Target, a nucleotidyltransferase family protein from Asaia (possibly a single domain of it): MTGQECVLLVLGAGLSRRFGQDDKLEAVIGQRKLAHHLLGTVGNFNWQQKRVVHRASGNWHEAYDEAGFQSLINNAPERGLGASLALGITGLPPETRVLVCLADMPFISTDLVGTLRAASDAAPDQIFASHSPDYRGPPAVFPVSDLRTLDPDSENGARPLLRRARLIAATPDEIRDIDFREDAQEADHRMRQAEMASLARATGPAKTTREPSSQEKRHRQ

Starting design, an 85-residue minibinder: SYEYLQRRLERAEAELARLRRKREAARARGGPDPDVEFDLEIALQVFAARRRELDPSVTLEDVRRAKAELGFADLSDGFEEVFER

Predicted complex (target, then binder):
Amino acid sequence: MTGQECVLLVLGAGLSRRFGQDDKLEAVIGQRKLAHHLLGTVGNFNWQQKRVVHRASGNWHEAYDEAGFQSLINNAPERGLGASLALGITGLPPETRVLVCLADMPFISTDLVGTLRAASDAAPDQIFASHSPDYRGPPAVFPVSDLRTLDPDSENGARPLLRRARLIAATPDEIRDIDFREDAQEADHRMRQAEMASLARATGPAKTTREPSSQEKRHRQ
Amino acid sequence: SYEYLQRRLERAEAELARLRRKREAARARGGPDPDVEFDLEIALQVFAARRRELDPSVTLEDVRRAKAELGFADLSDGFEEVFER
Repeated sequence: MTGQECVLLVLGAGLSRRFGQDDKLEAVIGQRKLAHHLLGTVGNFNWQQKRVVHRASGNWHEAYDEAGFQSLINNAPERGLGASLALGITGLPPETRVLVCLADMPFISTDLVGTLRAASDAAPDQIFASHSPDYRGPPAVFPVSDLRTLDPDSENGARPLLRRARLIAATPDEIRDIDFREDAQEADHRMRQAEMASLARATGPAKTTREPSSQEKRHRQ
Repeated sequence: SYEYLQRRLERAEAELARLRRKREAARARGGPDPDVEFDLEIALQVFAARRRELDPSVTLEDVRRAKAELGFADLSDGFEEVFER
């Protein structure tokens, strides 16, 4: 029997190829680095262990260290998401459940994480993935035994597992990732807009604006 | 902004074109490749969502027509959810 909680695995070793020369996870969006928004959300839960996979460069992961994450350095980030997953589960027992999050998704809600955890608690041998009309993937819960069936060098990533995952509904907003600089600008605007709406409620706001959300995202491999 | 949404649609279209080539290659090797077929299902859902973001008057039938014009008439309409509430 594993502990009562999932292991949390945050993946942040991607190359940021579409963000220019900079590591997107170091970019400030709203009032904190991109990767730090997720940290606030996941900090609302107890975890059996917390792990973060990151590149050797940059310093965004230092806040994760301070929050009690085990740092795992992926020295070959060009190998892709599968290699990061394989590294992230090193030494975990096969019955362990791992909740995988991507550090470039700043809008993940506590409700979504809580729902995924509850679903996995009720059926610990099953795979659960977040789903919207245009997305299937992390945040997702996998048994370690399933993750170990993946070829870490395959370009297919987690696709074989995601094809048989049970789906947990998510809004497009909460599973938005940041891939291009324009994504970061839009996210920054939305965060400032949300702050202004919160302040306006203290003075009697009239709010009728629908917040559109769309993420151009295949499930992460 | 409109320009941002337009670029997101262009990226979705480029992904469909890339996956069309992968699908053709897989079928030439005795296909289909189930990972390519899964990726196409998701890419069509993304395409439909980006069309609707850019122009909210776009209908399910508009996307079905576009799907057929892109060469994917034989695939299921997995994007119907984009138009549901």

The binder initially meets the target mainly through its first two helices. Helix 1 faces the target's F180 and an acidic helical patch of E182, D183 and E186. Helix 2 runs from the target's N156, R159 and R163 to the loop and strand around P133, D134 and R136. Both also reach the target's C-terminal stretch, from S214 onward. All structures and binding effects described here come from computation, and none has been measured.

## Variant 1: I42Y

The binder's I42, in helix 2, packs against the target's R136. With tyrosine there, predicted binding is weaker than for the starting design. The model cannot place this binder reliably, so its contacts are unknown; the ring may be too bulky for the space.

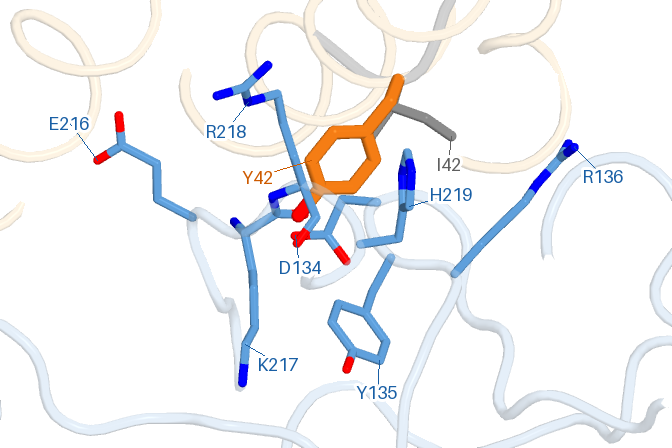
I42Y, laid onto the earlier pose near target D134, Y135 and R136, with the old side chain gray, the new one orange and target residues blue. These views use one predicted model apiece and draw its polar contacts as dashes; the text follows the consensus of the predictions, so the two can differ.

## Variant 2: D35T

Binder D35, also in helix 2, hydrogen-bonds to target N156 and forms a salt bridge with R163. Threonine brings a predicted loss. No dependable pose emerges, but a neutral side chain cannot keep the salt bridge, which may be the cause.

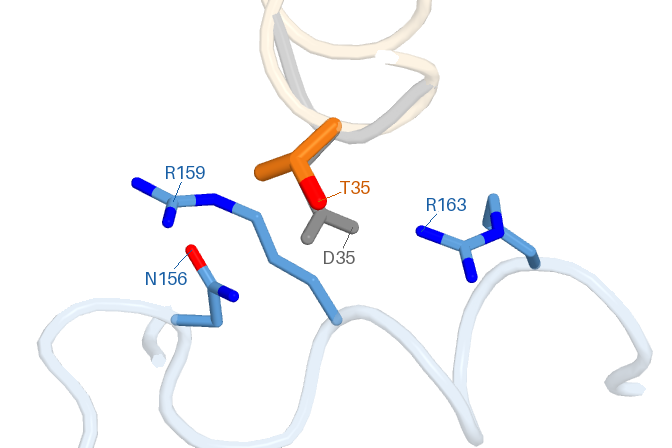
D35T, laid onto the earlier pose beside target N156, R159 and R163.

## Variant 3: E53R

This mutation reverses the charge of binder E53, which rests against target S214 late in helix 2. The variant comes out behind in the prediction. Its placement is uncertain, and the old contact offers no clear explanation.

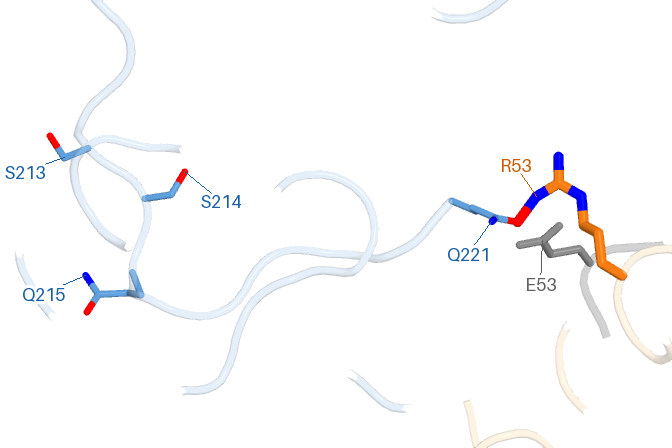
E53R with target S213, S214, Q215 and Q221.

## Variant 4: I42Y, A49M, L54V

All three mutations lie in helix 2, where I42 touches target R136, A49 touches D134, and L54 has no lasting target contact. Predicted binding is weaker, again without a trustworthy pose. I42Y is unfavorable alone, so this says little about the other two.

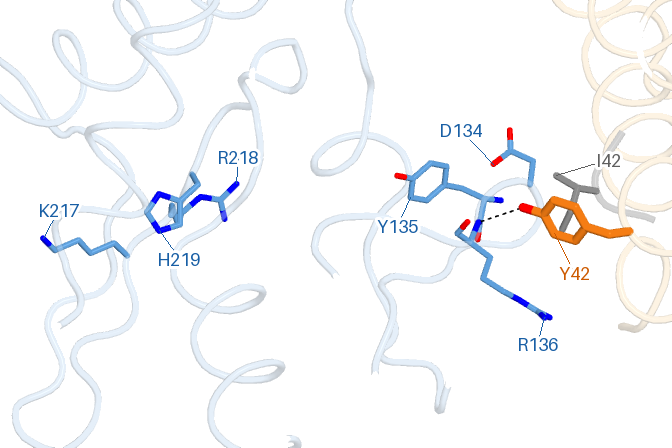
I42Y with target D134, Y135, R136 and K217 to H219.

## Variant 5: R18A, V46Y, E81R

The binder's R18, in helix 1, makes no regular target contact. Its V46 in helix 2 lies against target D134 and E216, and its E81 in helix 4 against P133. The result is a predicted loss, and the starting design remains the best design so far. The pose is unresolved and no single mutation can be blamed, though tyrosine might crowd D134.

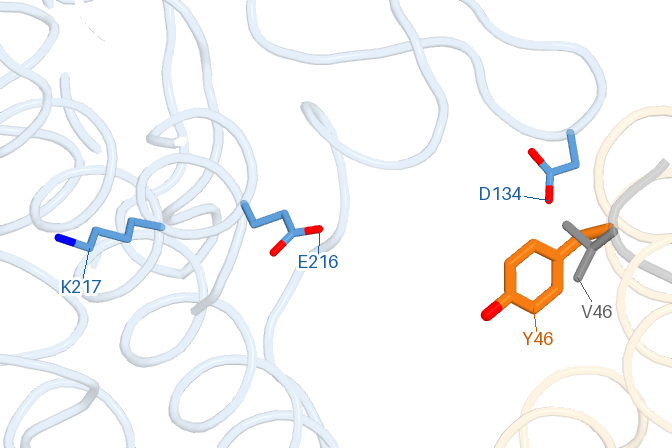
V46Y with target D134, E216 and K217.

## Variant 6: V46A, A49M, S76P

Binder V46 contacts target D134 and E216, A49 contacts D134, and the loop residue S76 has no settled partner on the target. This variant comes out far ahead in the prediction, and all three mutations carry forward.

The binder shifts position. M49 packs against target P133 and D134, A46 only grazes D134, and P76 still has no stable contact. Earlier in helix 2, P34 now meets target R163, while D35 and F38 meet R159. Less bulk at 46 and more at 49 may seat the helix better, but this variant cannot apportion the credit.

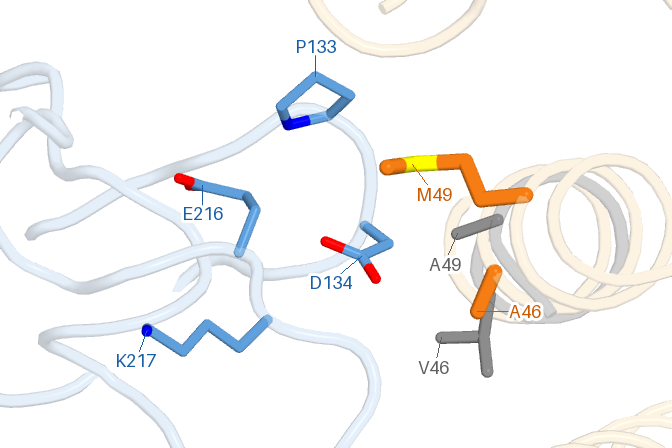
A49M and V46A with target P133, D134, E216 and K217.

## Variant 7: L5N, R11N, D35Q

In helix 1, binder L5 makes no consistent target contact, while R11 lies on target F180 and pairs with D183. Binder D35 hydrogen-bonds to target N156, packs against R159 and P160, and pairs with R163. Predicted binding is much weaker.

N5 remains unengaged, N11 keeps only the F180 contact, and Q35 hydrogen-bonds to R163 and the R159 backbone. Binder Y4 also loses its hydrogen bond to D183, and F38 and D39 lose packing against R159. Removing salt bridges at both ends of the site is a plausible cause, though the mutations are not separated here.

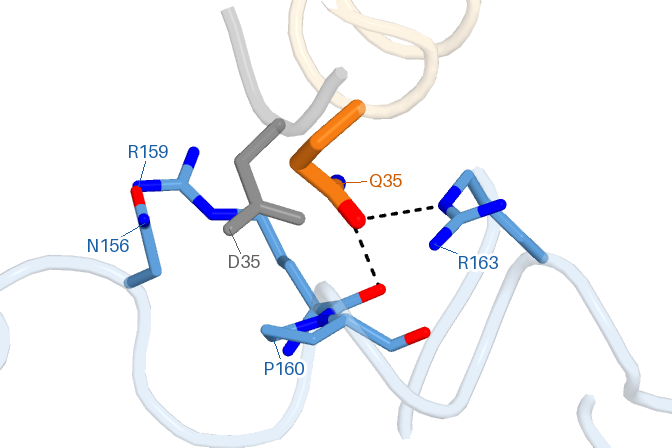
D35Q with target N156, R159, P160 and R163.

## Variant 8: M49A

Binder M49, which covers target P133 and D134, returns to alanine. The predicted loss is large. A49 no longer holds any target contact and the binder moves, losing the R11 salt bridge to target D183 and the D35 hydrogen bond to N156. Binder R11 ends up near the like-charged R18 of the target. This isolates position 49 and suggests that a sizeable side chain there steadies the whole pose.

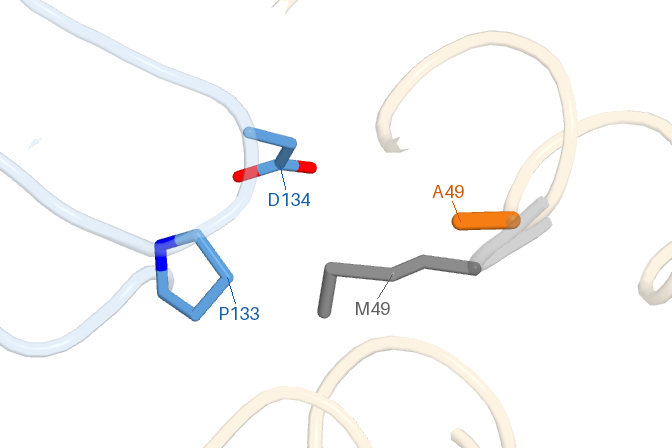
M49A with target P133 and D134.

## Variant 9: Q45N

Binder Q45, in helix 2, hydrogen-bonds to the backbone of target P133. Shortening it to asparagine gives a predicted gain, making this the best design so far. N45 keeps the bond. Binder A46 now packs against target D134, P76 replaces V82 against P133, and R11 gains a salt bridge to E182. The shorter amide may draw the binder closer to the loop.

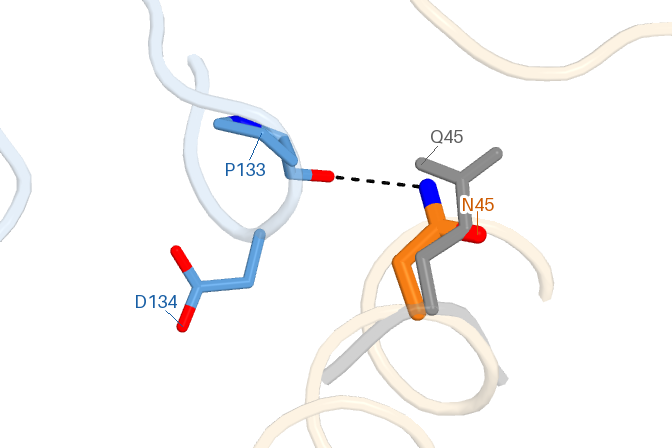
Q45N with target P133 and D134.

## Variant 10: F79M

Binder F79 packs against target P133 from helix 4. With methionine, predicted binding is stronger, and the mutation is kept. M79 touches the same proline, so the contacts do not explain the gain; a flexible chain may simply fit better than a rigid ring.

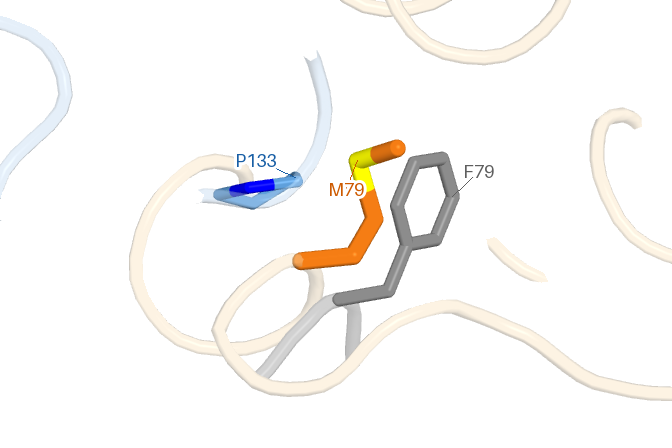
F79M with target P133.

## Variant 11: R8Y

Binder R8, in helix 1, sits near the target's R176, another positive charge. Tyrosine leaves predicted binding about the same and is not adopted. Y8 finds no lasting partner, while the backbone of binder S1 gains a hydrogen bond to target E186. The nearby like charge apparently costs little.

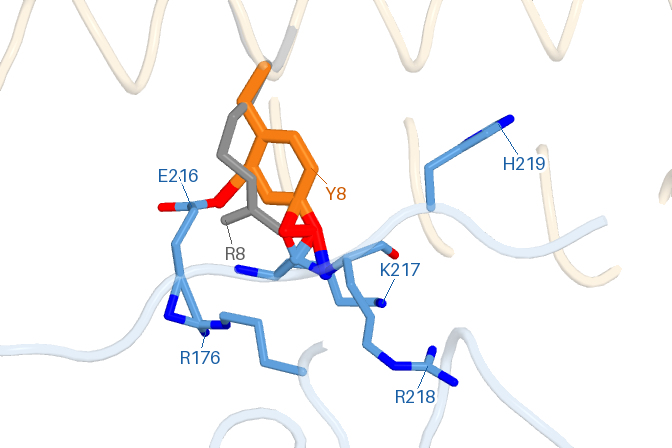
R8Y with target R176 and E216 to H219.

## Variant 12: M49L

In the best design so far, M49 touches target P133, D134 and P172. The leucine variant comes out level in the prediction, so methionine stays. L49 contacts only D134, which binder N45 now also packs against. Since leucine serves where alanine does not, hydrophobic bulk probably matters more than the exact contacts.

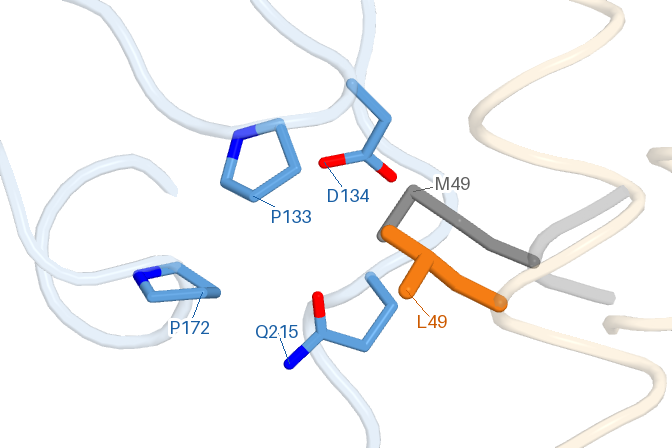
M49L with target P133, D134, P172 and Q215.

## Variant 13: F38Y

Binder F38, in helix 2, nestles among target R136, R159, L162 and R163. Adding a hydroxyl produces a predicted loss. Y38 retains R136 and R163 but leaves R159 and L162. The salt bridge from binder K22 to target E155 also disappears, as does M49's contact with P133. The hydroxyl may be too large or polar for a pocket lined by leucine and arginine stems.

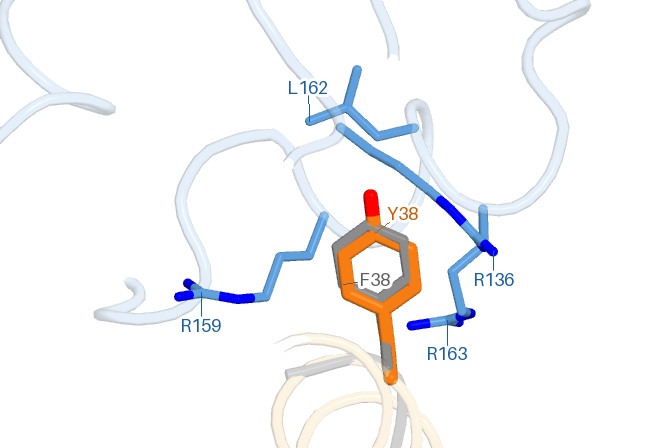
F38Y with target R136, R159, L162 and R163.

## Variant 14: A46L, M49A, D77Q

Binder A46 rests on target D134, M49 spans P133, D134 and P172, and the loop residue D77 brushes H131, S132 and P133. The variant falls far behind in the prediction. No reliable pose is found. M49A alone causes a large predicted loss in an earlier design and could account for this one, leaving the other mutations' effects unknown.

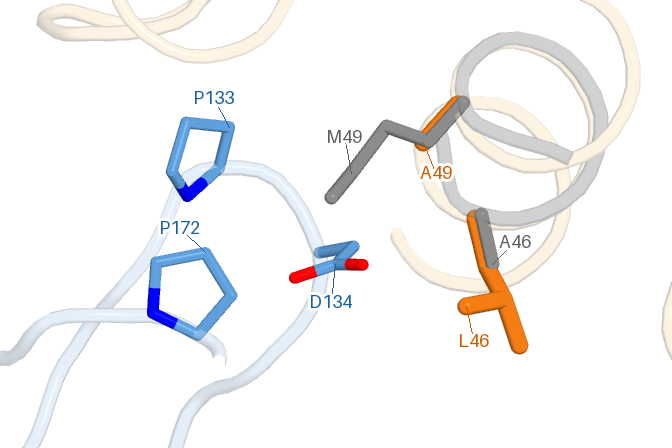
M49A and A46L with target P133, D134 and P172.

## Variant 15: Y4S

Binder Y4, in helix 1, hydrogen-bonds to target R176 and D183 and packs against E182, D183 and E186. Serine makes predicted binding weaker. S4 bonds only to E186, and binder M49 loses target P172. Binder R8 gains salt bridges to D183 and E186, but these apparently cannot replace the ring's packing and the hydroxyl's reach.

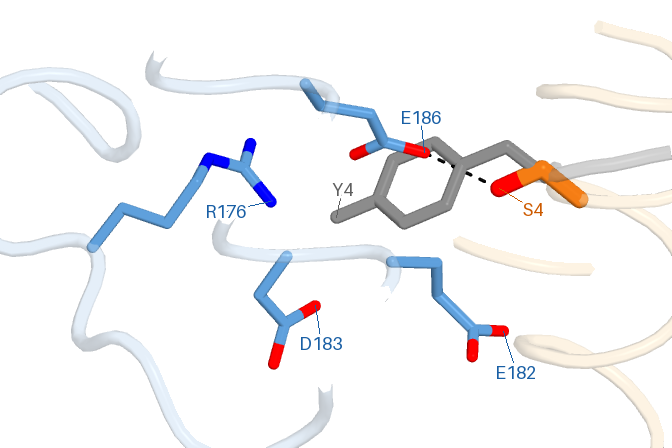
Y4S with target R176, E182, D183 and E186.

## Variant 16: D77S

Binder D77 lightly touches target H131, S132 and P133. Predicted binding is essentially unchanged with serine, and aspartate is retained. S77 skims the same residues, suggesting that this loop position contributes little.

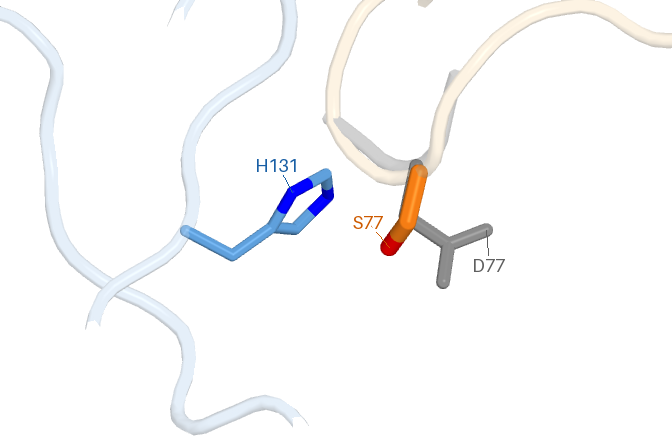
D77S with target H131.

## Variant 17: Y4K

Lysine replaces binder Y4, which bonds to target R176 and D183 and lies across the acidic patch. This is a predicted loss. K4 makes only glancing contact with E182 and E186, and binder M49 again loses P172. As with serine, the likely cost is tyrosine's packing and hydrogen bonds, which a complementary charge does not make up for.

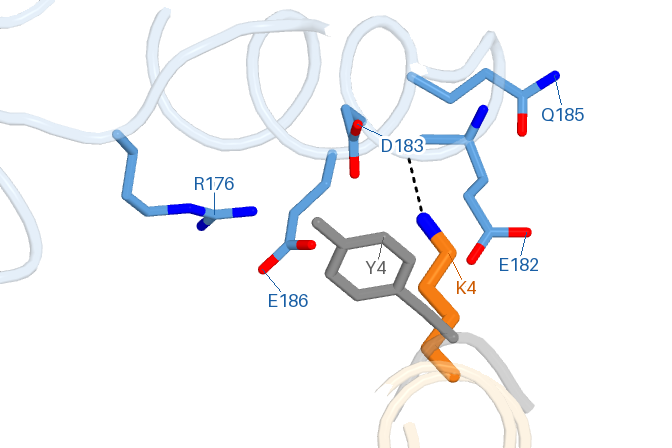
Y4K with target R176, E182, D183, Q185 and E186.

## The final design

The best design overall is variant 10, carrying Q45N, V46A, A49M, S76P and F79M. Its predicted binding is much stronger than the starting design's, and its interface is modelled with confidence.

Final sequence: SYEYLQRRLERAEAELARLRRKREAARARGGPDPDVEFDLEIALNAFAMRRRELDPSVTLEDVRRAKAELGFADLPDGMEEVFER

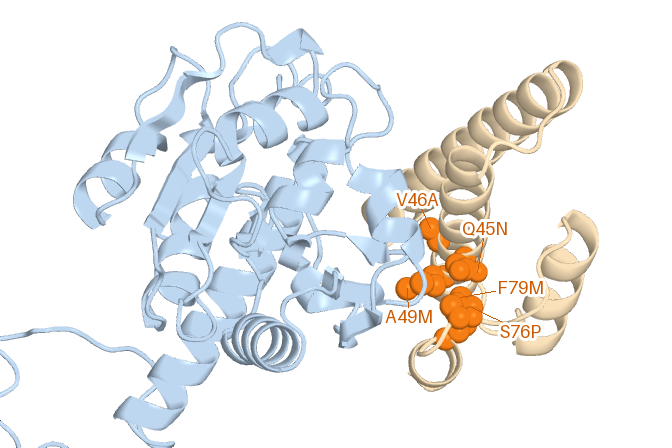
The whole final complex, with the target pale blue, the binder pale orange and side chains that differ from the start shown as orange spheres.

## What the predictions favor

At the target's P133–D134 loop, the predictions favor a sizeable hydrophobic residue at binder position 49, either methionine or leucine. They prefer asparagine to glutamine at 45 for the backbone hydrogen bond, and methionine to phenylalanine at 79. Alanine at 46 and proline at 76 belong to the favored arrangement, though neither is tested alone.

Along the target's R159–R163 helix, they favor phenylalanine at binder position 38 and aspartate at 35, with D39 adding a salt bridge to R159. At the target's acidic patch, they favor tyrosine at binder position 4, supported by salt bridges from R7 and R11.

The predictions argue against alanine at binder position 49, serine or lysine at 4, tyrosine at 38 and neutral residues at 35. Tyrosine at 42 and arginine at 53 are also unfavorable in the starting design. Positions 8 and 77 tolerate the replacements tried.